A nanobody against a hemerythrin-like protein

The target is a hemerythrin-like domain-containing protein from the Bacteroidota/Chlorobiota group, and the sequence used may be just one domain of it.

Target: MNNKIKMEEKKVLIRWNSTYELGIKEVDEQHMKLVDIINDFYNAFATAQAHEKIGGIIGELVNYTVFHFTAEEEIFSNSNYPDTDEHKKTHKQFVDELKRYHQEVKDGNMTTTYDLMTFLRDWLLKHIMGTDRTYLPYVNA

Starting nanobody: QVQLVESGGGLVQVGGSLRLSCVVSGSKQSNYGMGWYRQAPGKRREMVADIDAFGIIDYAGSVKGRFTISRDNAKKTSYLQMNNVKPEDTGVYYCRLQLKRDYWGQGTQVTVSS

Computed backbone of the complex, before any changes:
């Protein structure tokens, strides 16, 4: 059996794909960073790391998510994007769910950790591939 | 550009108290994940206290019950209240901000004397 666990365990929850790119350099870099943090969370859980480490990674995800949504909403504010309010609402909904999951994991409820991973992957990919693309005509034009 | 400026360090007697401040400038975001780290000579920088963007707080075991982190989002300032200080609390204290990347202040020296 190969004892290079890290090389053999390079499974990821979300594998970055160039089709995820929106064409806005800073936004694409931020999406890649979110994916990286989510994958770190997945690997910590998949390798049975301590609750404190998992909680720390979720804290980093929280901080970066707030930063990213603030930056993205600034883009909306500087454009004529007509669905700005609806898009901000989806960001708020995600933040509200992430707060709930984060608190449950910090309280020691590890049975919700799998639900959190599913929520993160499904939401992020749908948002990148769908909702985020609706503002492109108003920014890149 | 984002800048972090620590203040409030200095000399404090064992058992005494000290309050550190970290002011963030150059960012529009008012909701920060902020932390305090410390480094003694020849040692690695270690986490002391952290408060994330949702307000969830974590402490190193060595400072629980003695130190309190807080944040004033309107002033973009984090505070570290250090009570009942011990000689092992001596070191350079850095604030950390997580935004696009990790930002660090220049540090403020805390020296605990007997």
């Amino acid at each position: 059996m190969n004892n290079k666990i890290k090389m053999e365990e390079k499974k990821v929850l979300i594998r970055w794909n160039s089709t995820y790119e929106l064409g806005i350099k800073e936004v694409d870099e931020q999406h890649m960073k979110l994916v990286d943090i989510i994958n770190d969370f997945y690997n910590a859980f998949a390798t049975a790391q301590a609750h404190e480490k998992i909680g720390g990674i979720i804290g980093e995800l929280v901080n970066y998510t707030v930063f990213h949504f603030t930056a993205e909403e600034e883009i909306f504010s500087n454009s004529n994007y007509p669905d700005t309010d609806e898009h901000k609402k989806t960001h708020k909904q995600f933040v509200d769910e992430l707060k709930r999951y984060h608190q449950e994991v910090k309280d020691g409820n590890m049975t919700t950790t799998y639900d959190l991973m599913t929520f993160l992957r499904d939401w992020l990919l749908k948002h990148i591939m769908g909702t985020d693309r609706t503002y492109l005509p108003y920014v890149n034009a | 550009q984002v800048q972090l400026v620590e203040s409030g360090g200095g000399l404090v007697q064992v058992g005494g108290s000290l309050r550190l401040s970290c002011v963030v400038s150059g960012s529009k975001q008012s909701n920060y994940g902020m932390g305090w780290y410390r480094q003694a000579p020849g040692k690695r920088r270690e986490m002391v206290a952290d408060i994330d963007a949702f307000g969830i707080i974590d402490y190193a075991g060595s400072v629980k019950g003695r130190f309190t982190i807080s944040r004033d989002n309107a002033k973009k300032t984090s505070y570290l209240q250090m009570n009942n200080v011990k000689p092992e609390d001596t070191g350079v204290y850095y604030c950390r901000l997580q935004l696009k990347r990790d930002y660090w202040g220049q540090g403020t020296q805390v020296t605990v004397s007997s």

The site lies on the target's helices. The starting nanobody meets one stretch around Val62, Asn63, Val66 and Phe67, and another from Val95 to Lys106, using its three binding loops, CDR1, CDR2 and CDR3. Residues are numbered sequentially along each chain, not by an antibody scheme.

Every structure and outcome described here is computed rather than measured. Each trial alters the nanobody and is compared with the reference, the best design up to that point.

Trial 1. What does p.Leu99Met do in CDR3, where the leucine packs against the target's Phe67? Result: It is predicted to strengthen binding, and the variant becomes the reference. Met99 still rests on Phe67, while the nanobody's Gln98 loses a hydrogen bond to the backbone of target Glu60. The contacts show no obvious gain, though a flexible, unbranched methionine may fit the aromatic ring better.

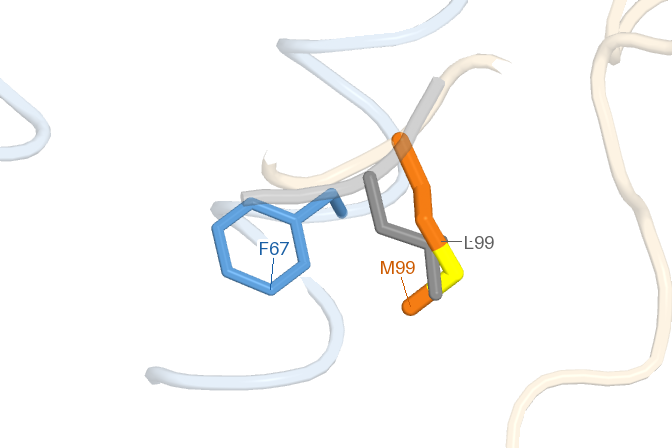
The p.Leu99Met change beside target Phe67, with the old side chain in gray, the new one in orange and the target in blue. In every panel, a dashed line is a polar contact in that particular model; the discussion ignores those that don't recur across predictions.

Trial 2. How does p.Ala53Phe + p.Gln98Thr fare? Ala53 in CDR2 lies against target Val66 and hydrogen-bonds through its backbone to Asn63, while Gln98 in CDR3 touches target Glu60 and also bonds to Asn63. Result: The pair is predicted to be very damaging, and no reliable bound arrangement emerges. Phenylalanine may crowd the helix, or threonine may be too short to reach Asn63; the two effects cannot be separated.

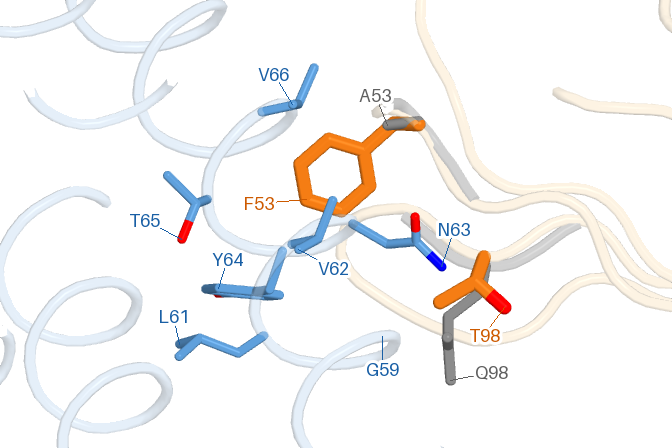
The p.Ala53Phe + p.Gln98Thr variant laid onto the reference pose, near target Val62, Asn63 and Val66.

Trial 3. What follows from p.Phe54Tyr, at a CDR2 position that contacts the target's Val62, Val95, Leu98 and Lys99? Result: Binding is predicted to weaken sharply, and the nanobody cannot be placed with confidence. Tyrosine adds only a hydroxyl, but this largely nonpolar patch probably offers it neither room nor a good hydrogen-bonding partner.

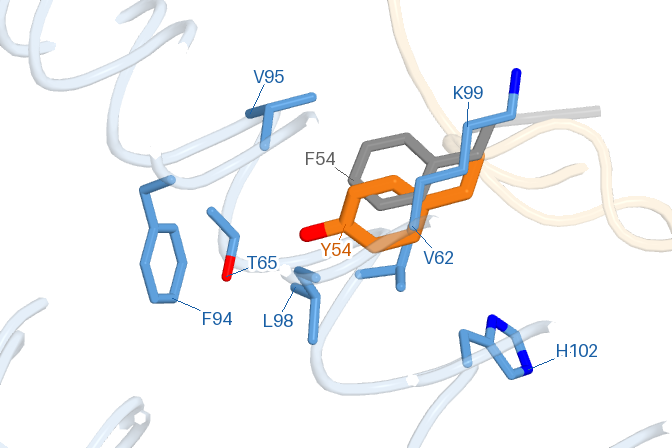
The p.Phe54Tyr variant laid onto the reference pose, among target Val62, Val95, Leu98 and Lys99.

Trial 4. What is the effect of p.Ile57Val in CDR2, where the backbone hydrogen-bonds to target Lys106? Result: The change is predicted to be tolerated, with no clear gain, so the reference stays. Val57 makes the same bond. Because the contact comes from the main chain, trimming the side chain presumably matters little.

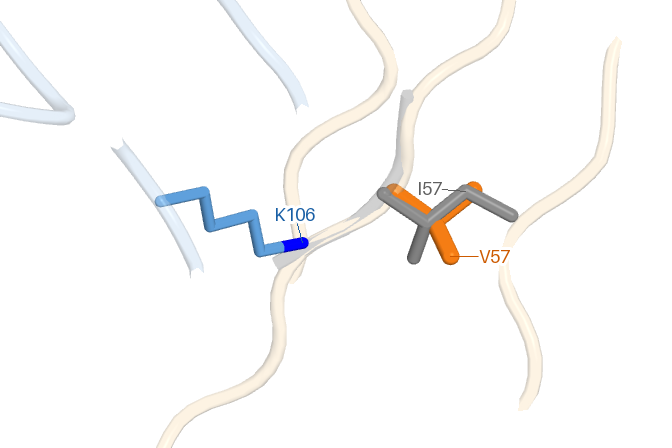
The p.Ile57Val change next to target Lys106.

Trial 5. The CDR3 residue Lys100 leans on target Phe67, so how does p.Lys100Ile compare? Result: It is predicted to be highly damaging, leaving the binding position uncertain. A hydrophobic residue might seem a natural partner for an aromatic ring, but isoleucine removes a polar tip and branches close to the backbone, and either could unsettle the loop.

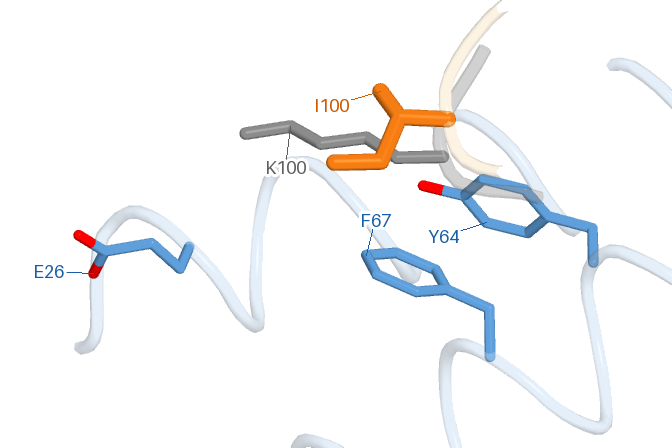
The p.Lys100Ile change with target Glu26, Tyr64 and Phe67.

Trial 6. What happens with p.Asn31Ile in CDR1, where the asparagine only grazes target Val66? Result: This is predicted to weaken binding greatly, and the model settles on no dependable complex. So light a contact does not explain the loss. Asn31 may instead help to shape its own loop.

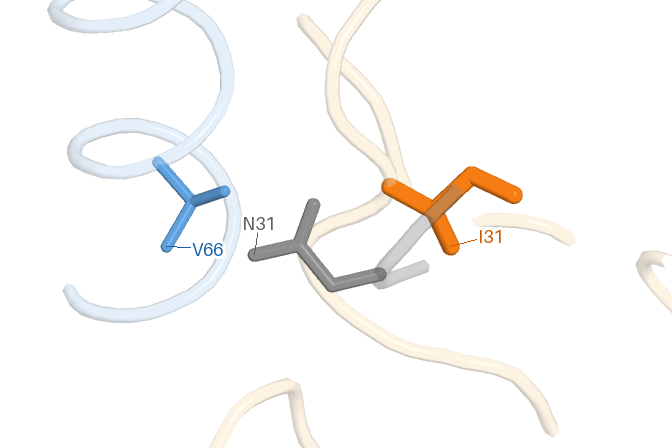
The p.Asn31Ile variant laid onto the reference pose, beside target Val66.

Trial 7. Where does p.Phe54Val + p.Lys100Asn lead? Phe54 sits against the target's Val62, Val95, Leu98 and Lys99, and Lys100 against its Phe67. Result: Together the changes are predicted to strengthen binding greatly, and both enter the reference. Val54 gives up Val95 and Leu98 but keeps Val62 and Lys99, adding a backbone hydrogen bond to the latter, and Asn100 stays on Phe67. New packing appears between the nanobody's Gln29, Asp52 and Ala53 and the target's Thr70, His102 and Asn63, respectively. Smaller side chains may let the loops settle closer, although neither change can be credited alone.

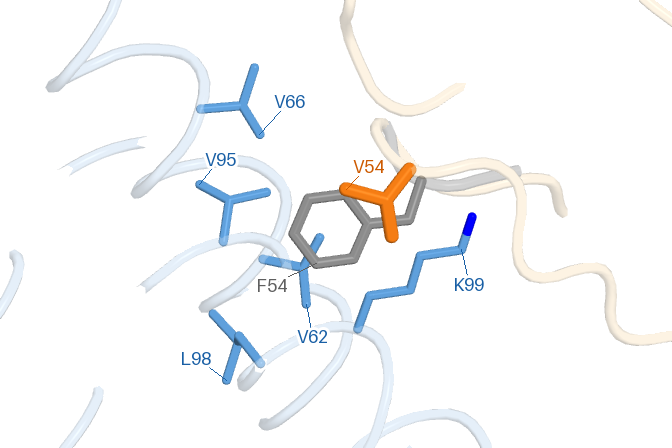
The p.Phe54Val change among target Val62, Val66, Val95, Leu98 and Lys99.

Trial 8. With Asn100 now packed against target Phe67, what does p.Asn100Val bring? Result: The change is predicted to be strongly damaging. Val100 still touches Phe67, but the nanobody's Asp52 no longer packs against target His102. As with isoleucine, a branched nonpolar residue seems ill suited here, so merely reaching the ring appears not to be enough.

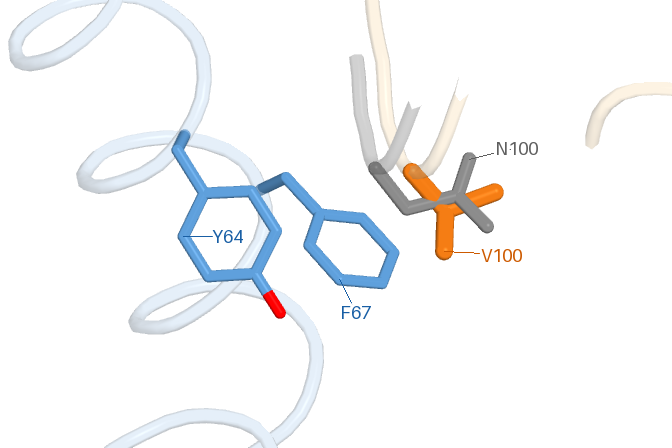
The p.Asn100Val change near target Tyr64 and Phe67.

Trial 9. What comes of p.Ala53Asn + p.Gln98His? Ala53 packs against target Asn63 and Val66, Gln98 packs against target Glu60, and each hydrogen-bonds to Asn63. Result: Binding is predicted to weaken severely, with no trustworthy placement on the target. Both replacements can form hydrogen bonds, but asparagine may be too large at 53, or histidine wrongly shaped at 98. Either could be responsible.

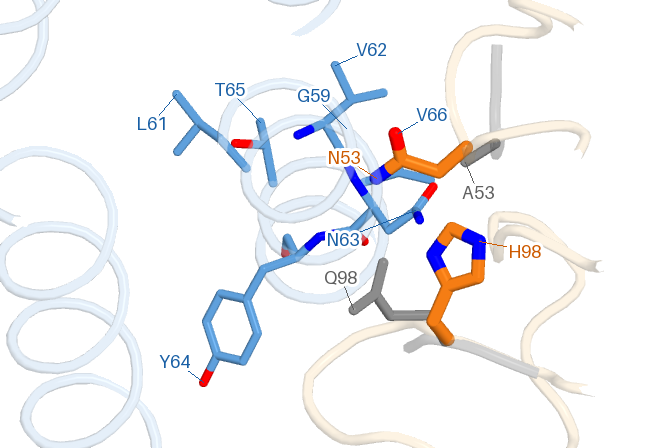
The p.Ala53Asn + p.Gln98His variant laid onto the reference pose, near target Val62, Asn63 and Val66.

Trial 10. Asp52 in CDR2 packs against the target's Val62 and His102 and hydrogen-bonds to that histidine; what does p.Asp52Glu do? Result: It is predicted to weaken binding. Glu52 keeps the hydrogen bond but not the packing. Elsewhere, Ala53 stops packing on target Asn63 and Ile57 loses its bond to target Lys106, although Asn31 gains contact with target Val66. With the charge unchanged, the extra length probably nudges CDR2 away from the surface.

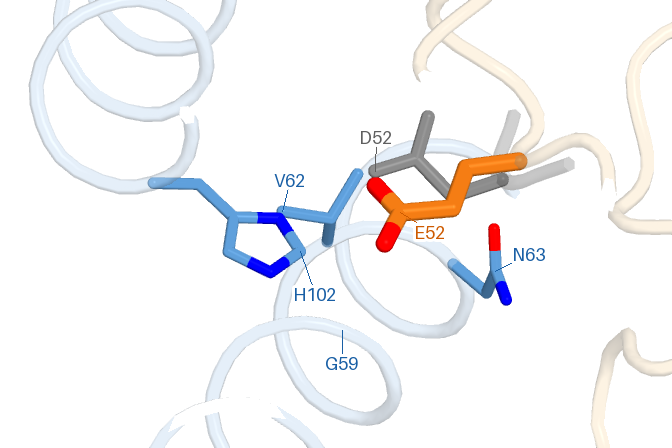
The p.Asp52Glu change with target Gly59, Val62, Asn63 and His102.

Trial 11. How does the design respond to p.Tyr32Phe in CDR1, where the tyrosine just brushes target Asn63? Result: The change is predicted to be tolerated, and the reference is kept. Phe32 has no persistent contact with the target, and the nanobody's Gln29 slips off target Phe67 and Thr70. Neither the hydroxyl nor that CDR1 packing appears essential.

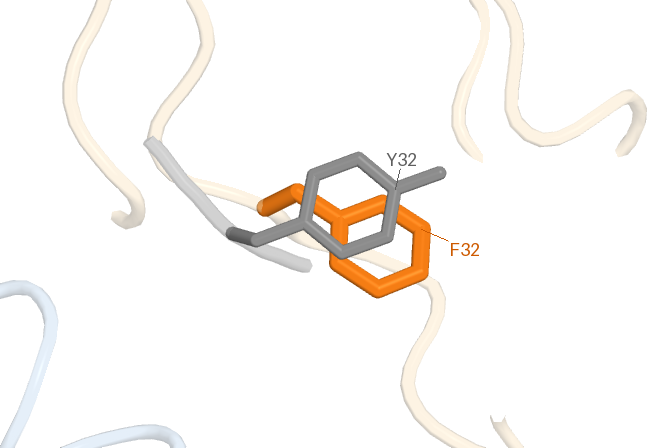
The p.Tyr32Phe change, with no target residue close enough to be drawn.

Trial 12. What about p.Asn100Ile, which replaces the asparagine resting on target Phe67? Result: It is predicted to be severely damaging, and the bound orientation becomes uncertain. Isoleucine has now fared badly in place of both lysine and asparagine, suggesting that the trouble lies with its own shape or nonpolar character.

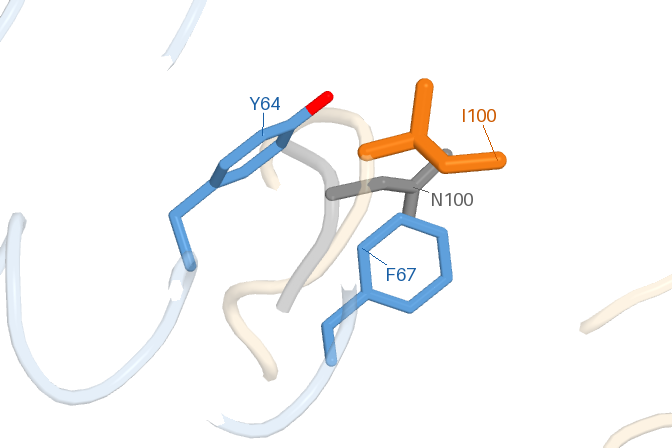
The p.Asn100Ile change beside target Tyr64 and Phe67.

Trial 13. What does p.Ala53Lys do by itself, given that the alanine lies against target Asn63 and Val66 and bonds to Asn63 through its backbone? Result: Binding is predicted to weaken drastically, and no convincing complex is found. A backbone this close to the helix probably leaves little room for a long side chain. Crowding would also fit the earlier phenylalanine and asparagine variants, though each carried a second change.

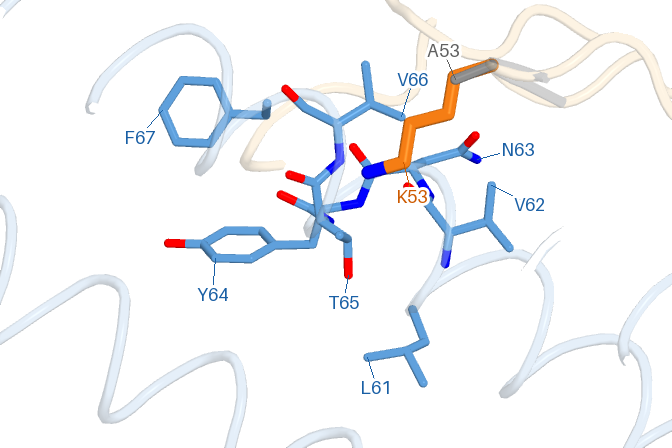
The p.Ala53Lys variant laid onto the reference pose, by target Val62, Asn63, Val66 and Phe67.

Trial 14. Ile56 in CDR2 lies across the target's Lys99, His102, Gln103 and Lys106, so what is the effect of p.Ile56Val? Result: It is predicted to be tolerated, performing about as well as the reference without replacing it. Val56 touches only His102 and Gln103, while Gln29 loses target Thr70 and Ile57 loses its bond to target Lys106. A compact nonpolar side chain on the middle of this patch seems sufficient.

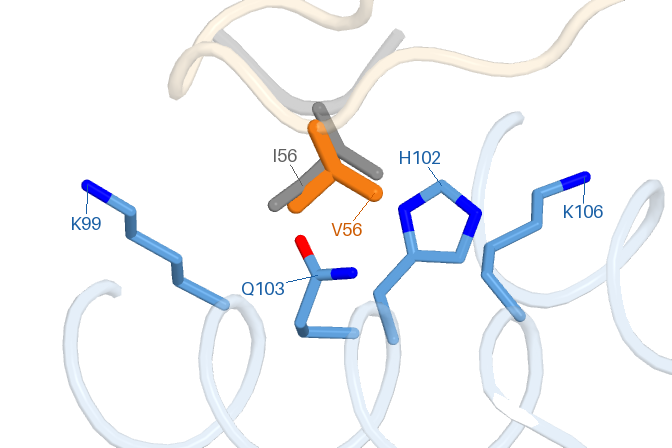
The p.Ile56Val change facing target Lys99, His102, Gln103 and Lys106.

Trial 15. How does p.Asp58Arg play out in CDR2, where the aspartate makes only glancing contact with target Lys106? Result: The change is predicted to be advantageous and is carried into the reference. Arg58 packs against target Gly55, where the absence of a side chain leaves the helix open to a long neighbour. The positive charge may also suit the target's nearby Glu52, although no salt bridge is seen.

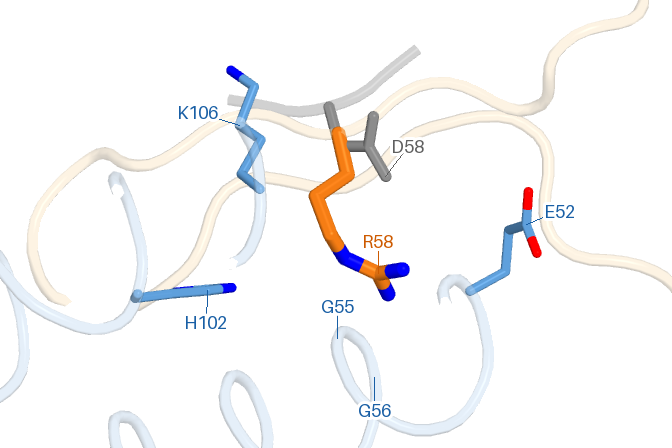
The p.Asp58Arg change with target Glu52, Gly55, Gly56, His102 and Lys106.

Trial 16. In this reference Ile56 contacts target Lys99, His102 and Gln103; what follows from p.Ile56Phe? Result: It is predicted to weaken binding. Phe56 keeps His102 and Gln103 and trades Lys99 for Lys106, while Asp52 stops packing on target His102 and Ile57 loses its bond to Lys106. That bond also vanished with the tolerated valine, so the likelier cost is a bulky ring disturbing the fit around His102.

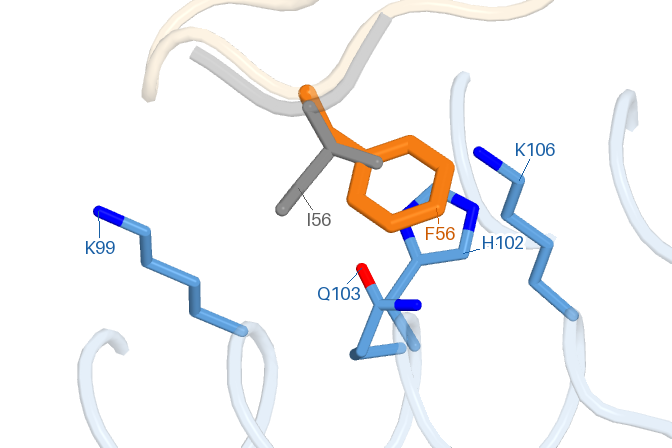
The p.Ile56Phe change facing target Lys99, His102, Gln103 and Lys106.

Trial 17. What does p.Ile57Tyr + p.Asn100Leu do, where Ile57 bonds through its backbone to target Lys106 and Asn100 touches target Phe67? Result: The combination is predicted to be very damaging. Both contacts survive, though Ala53 no longer packs on target Asn63, and this small difference hardly explains the drop. Leucine would fit the pattern of poor aliphatic residues at 100, but the tyrosine may contribute too.

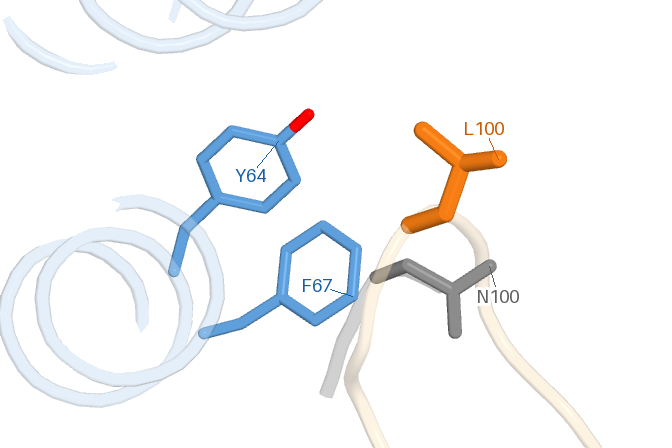
The p.Asn100Leu change near target Tyr64 and Phe67.

Trial 18. What happens when p.Ile56Thr replaces the isoleucine lying on target Lys99, His102 and Gln103? Result: Binding is predicted to weaken greatly. Thr56 retains only His102. Threonine is about the size of the tolerated valine, so the likely cause is its hydroxyl, which is costly to shield from water without a hydrogen-bonding partner.

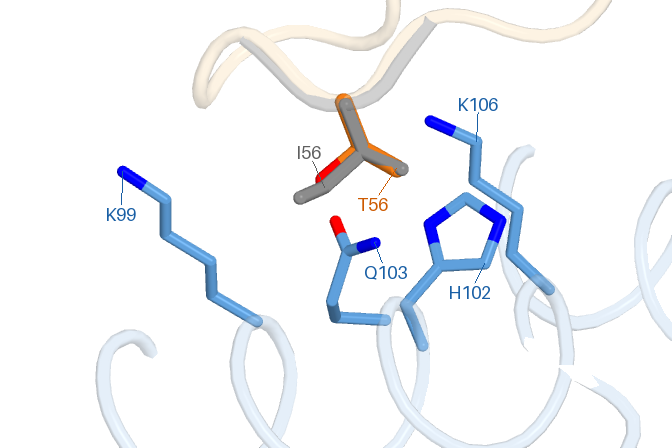
The p.Ile56Thr change facing target Lys99, His102, Gln103 and Lys106.

The best design overall is the reference from trial 15, p.Phe54Val + p.Asp58Arg + p.Leu99Met + p.Lys100Asn. It is predicted to bind far better than the starting nanobody, and its interface is modelled with confidence.

Final nanobody: QVQLVESGGGLVQVGGSLRLSCVVSGSKQSNYGMGWYRQAPGKRREMVADIDAVGIIRYAGSVKGRFTISRDNAKKTSYLQMNNVKPEDTGVYYCRLQMNRDYWGQGTQVTVSS

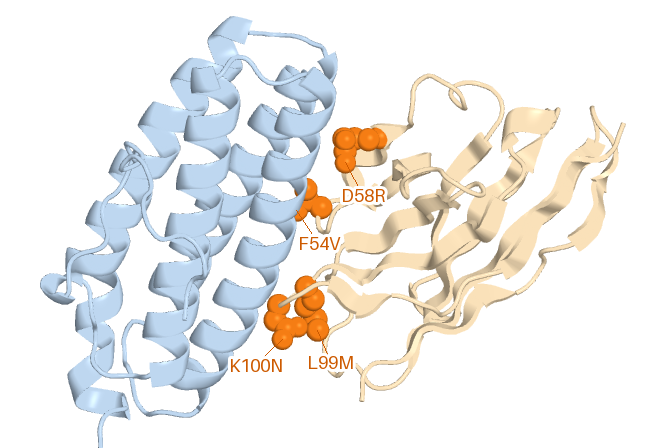
The whole final complex, with the target in pale blue, the nanobody in pale orange and the side chains that differ from the start as orange spheres.

What does this target want from a binder? The predictions favor a compact CDR2 lying close against the helices. That means a short acidic residue at 52 to pack and hydrogen-bond with target His102, and alanine at 53 against target Asn63 and Val66. Valine at 54 fits against target Val62 and Lys99, though it was tried only together with Asn100. Position 56 calls for isoleucine or valine over target His102 and Gln103, position 57 accepts either while its backbone bonds to target Lys106, and arginine at 58 reaches target Gly55.

In CDR3, the predictions favor methionine at 99 and a polar residue such as asparagine at 100, both against target Phe67. Gln98, which bonds to target Asn63, is sensible to keep, although it was never changed alone. In CDR1, Asn31 is worth retaining despite its light contact, while position 32 accepts tyrosine or phenylalanine.

The predictions argue against extra length at 52, larger residues at 53, tyrosine at 54, phenylalanine or threonine at 56, isoleucine at 31, and branched nonpolar residues at 100.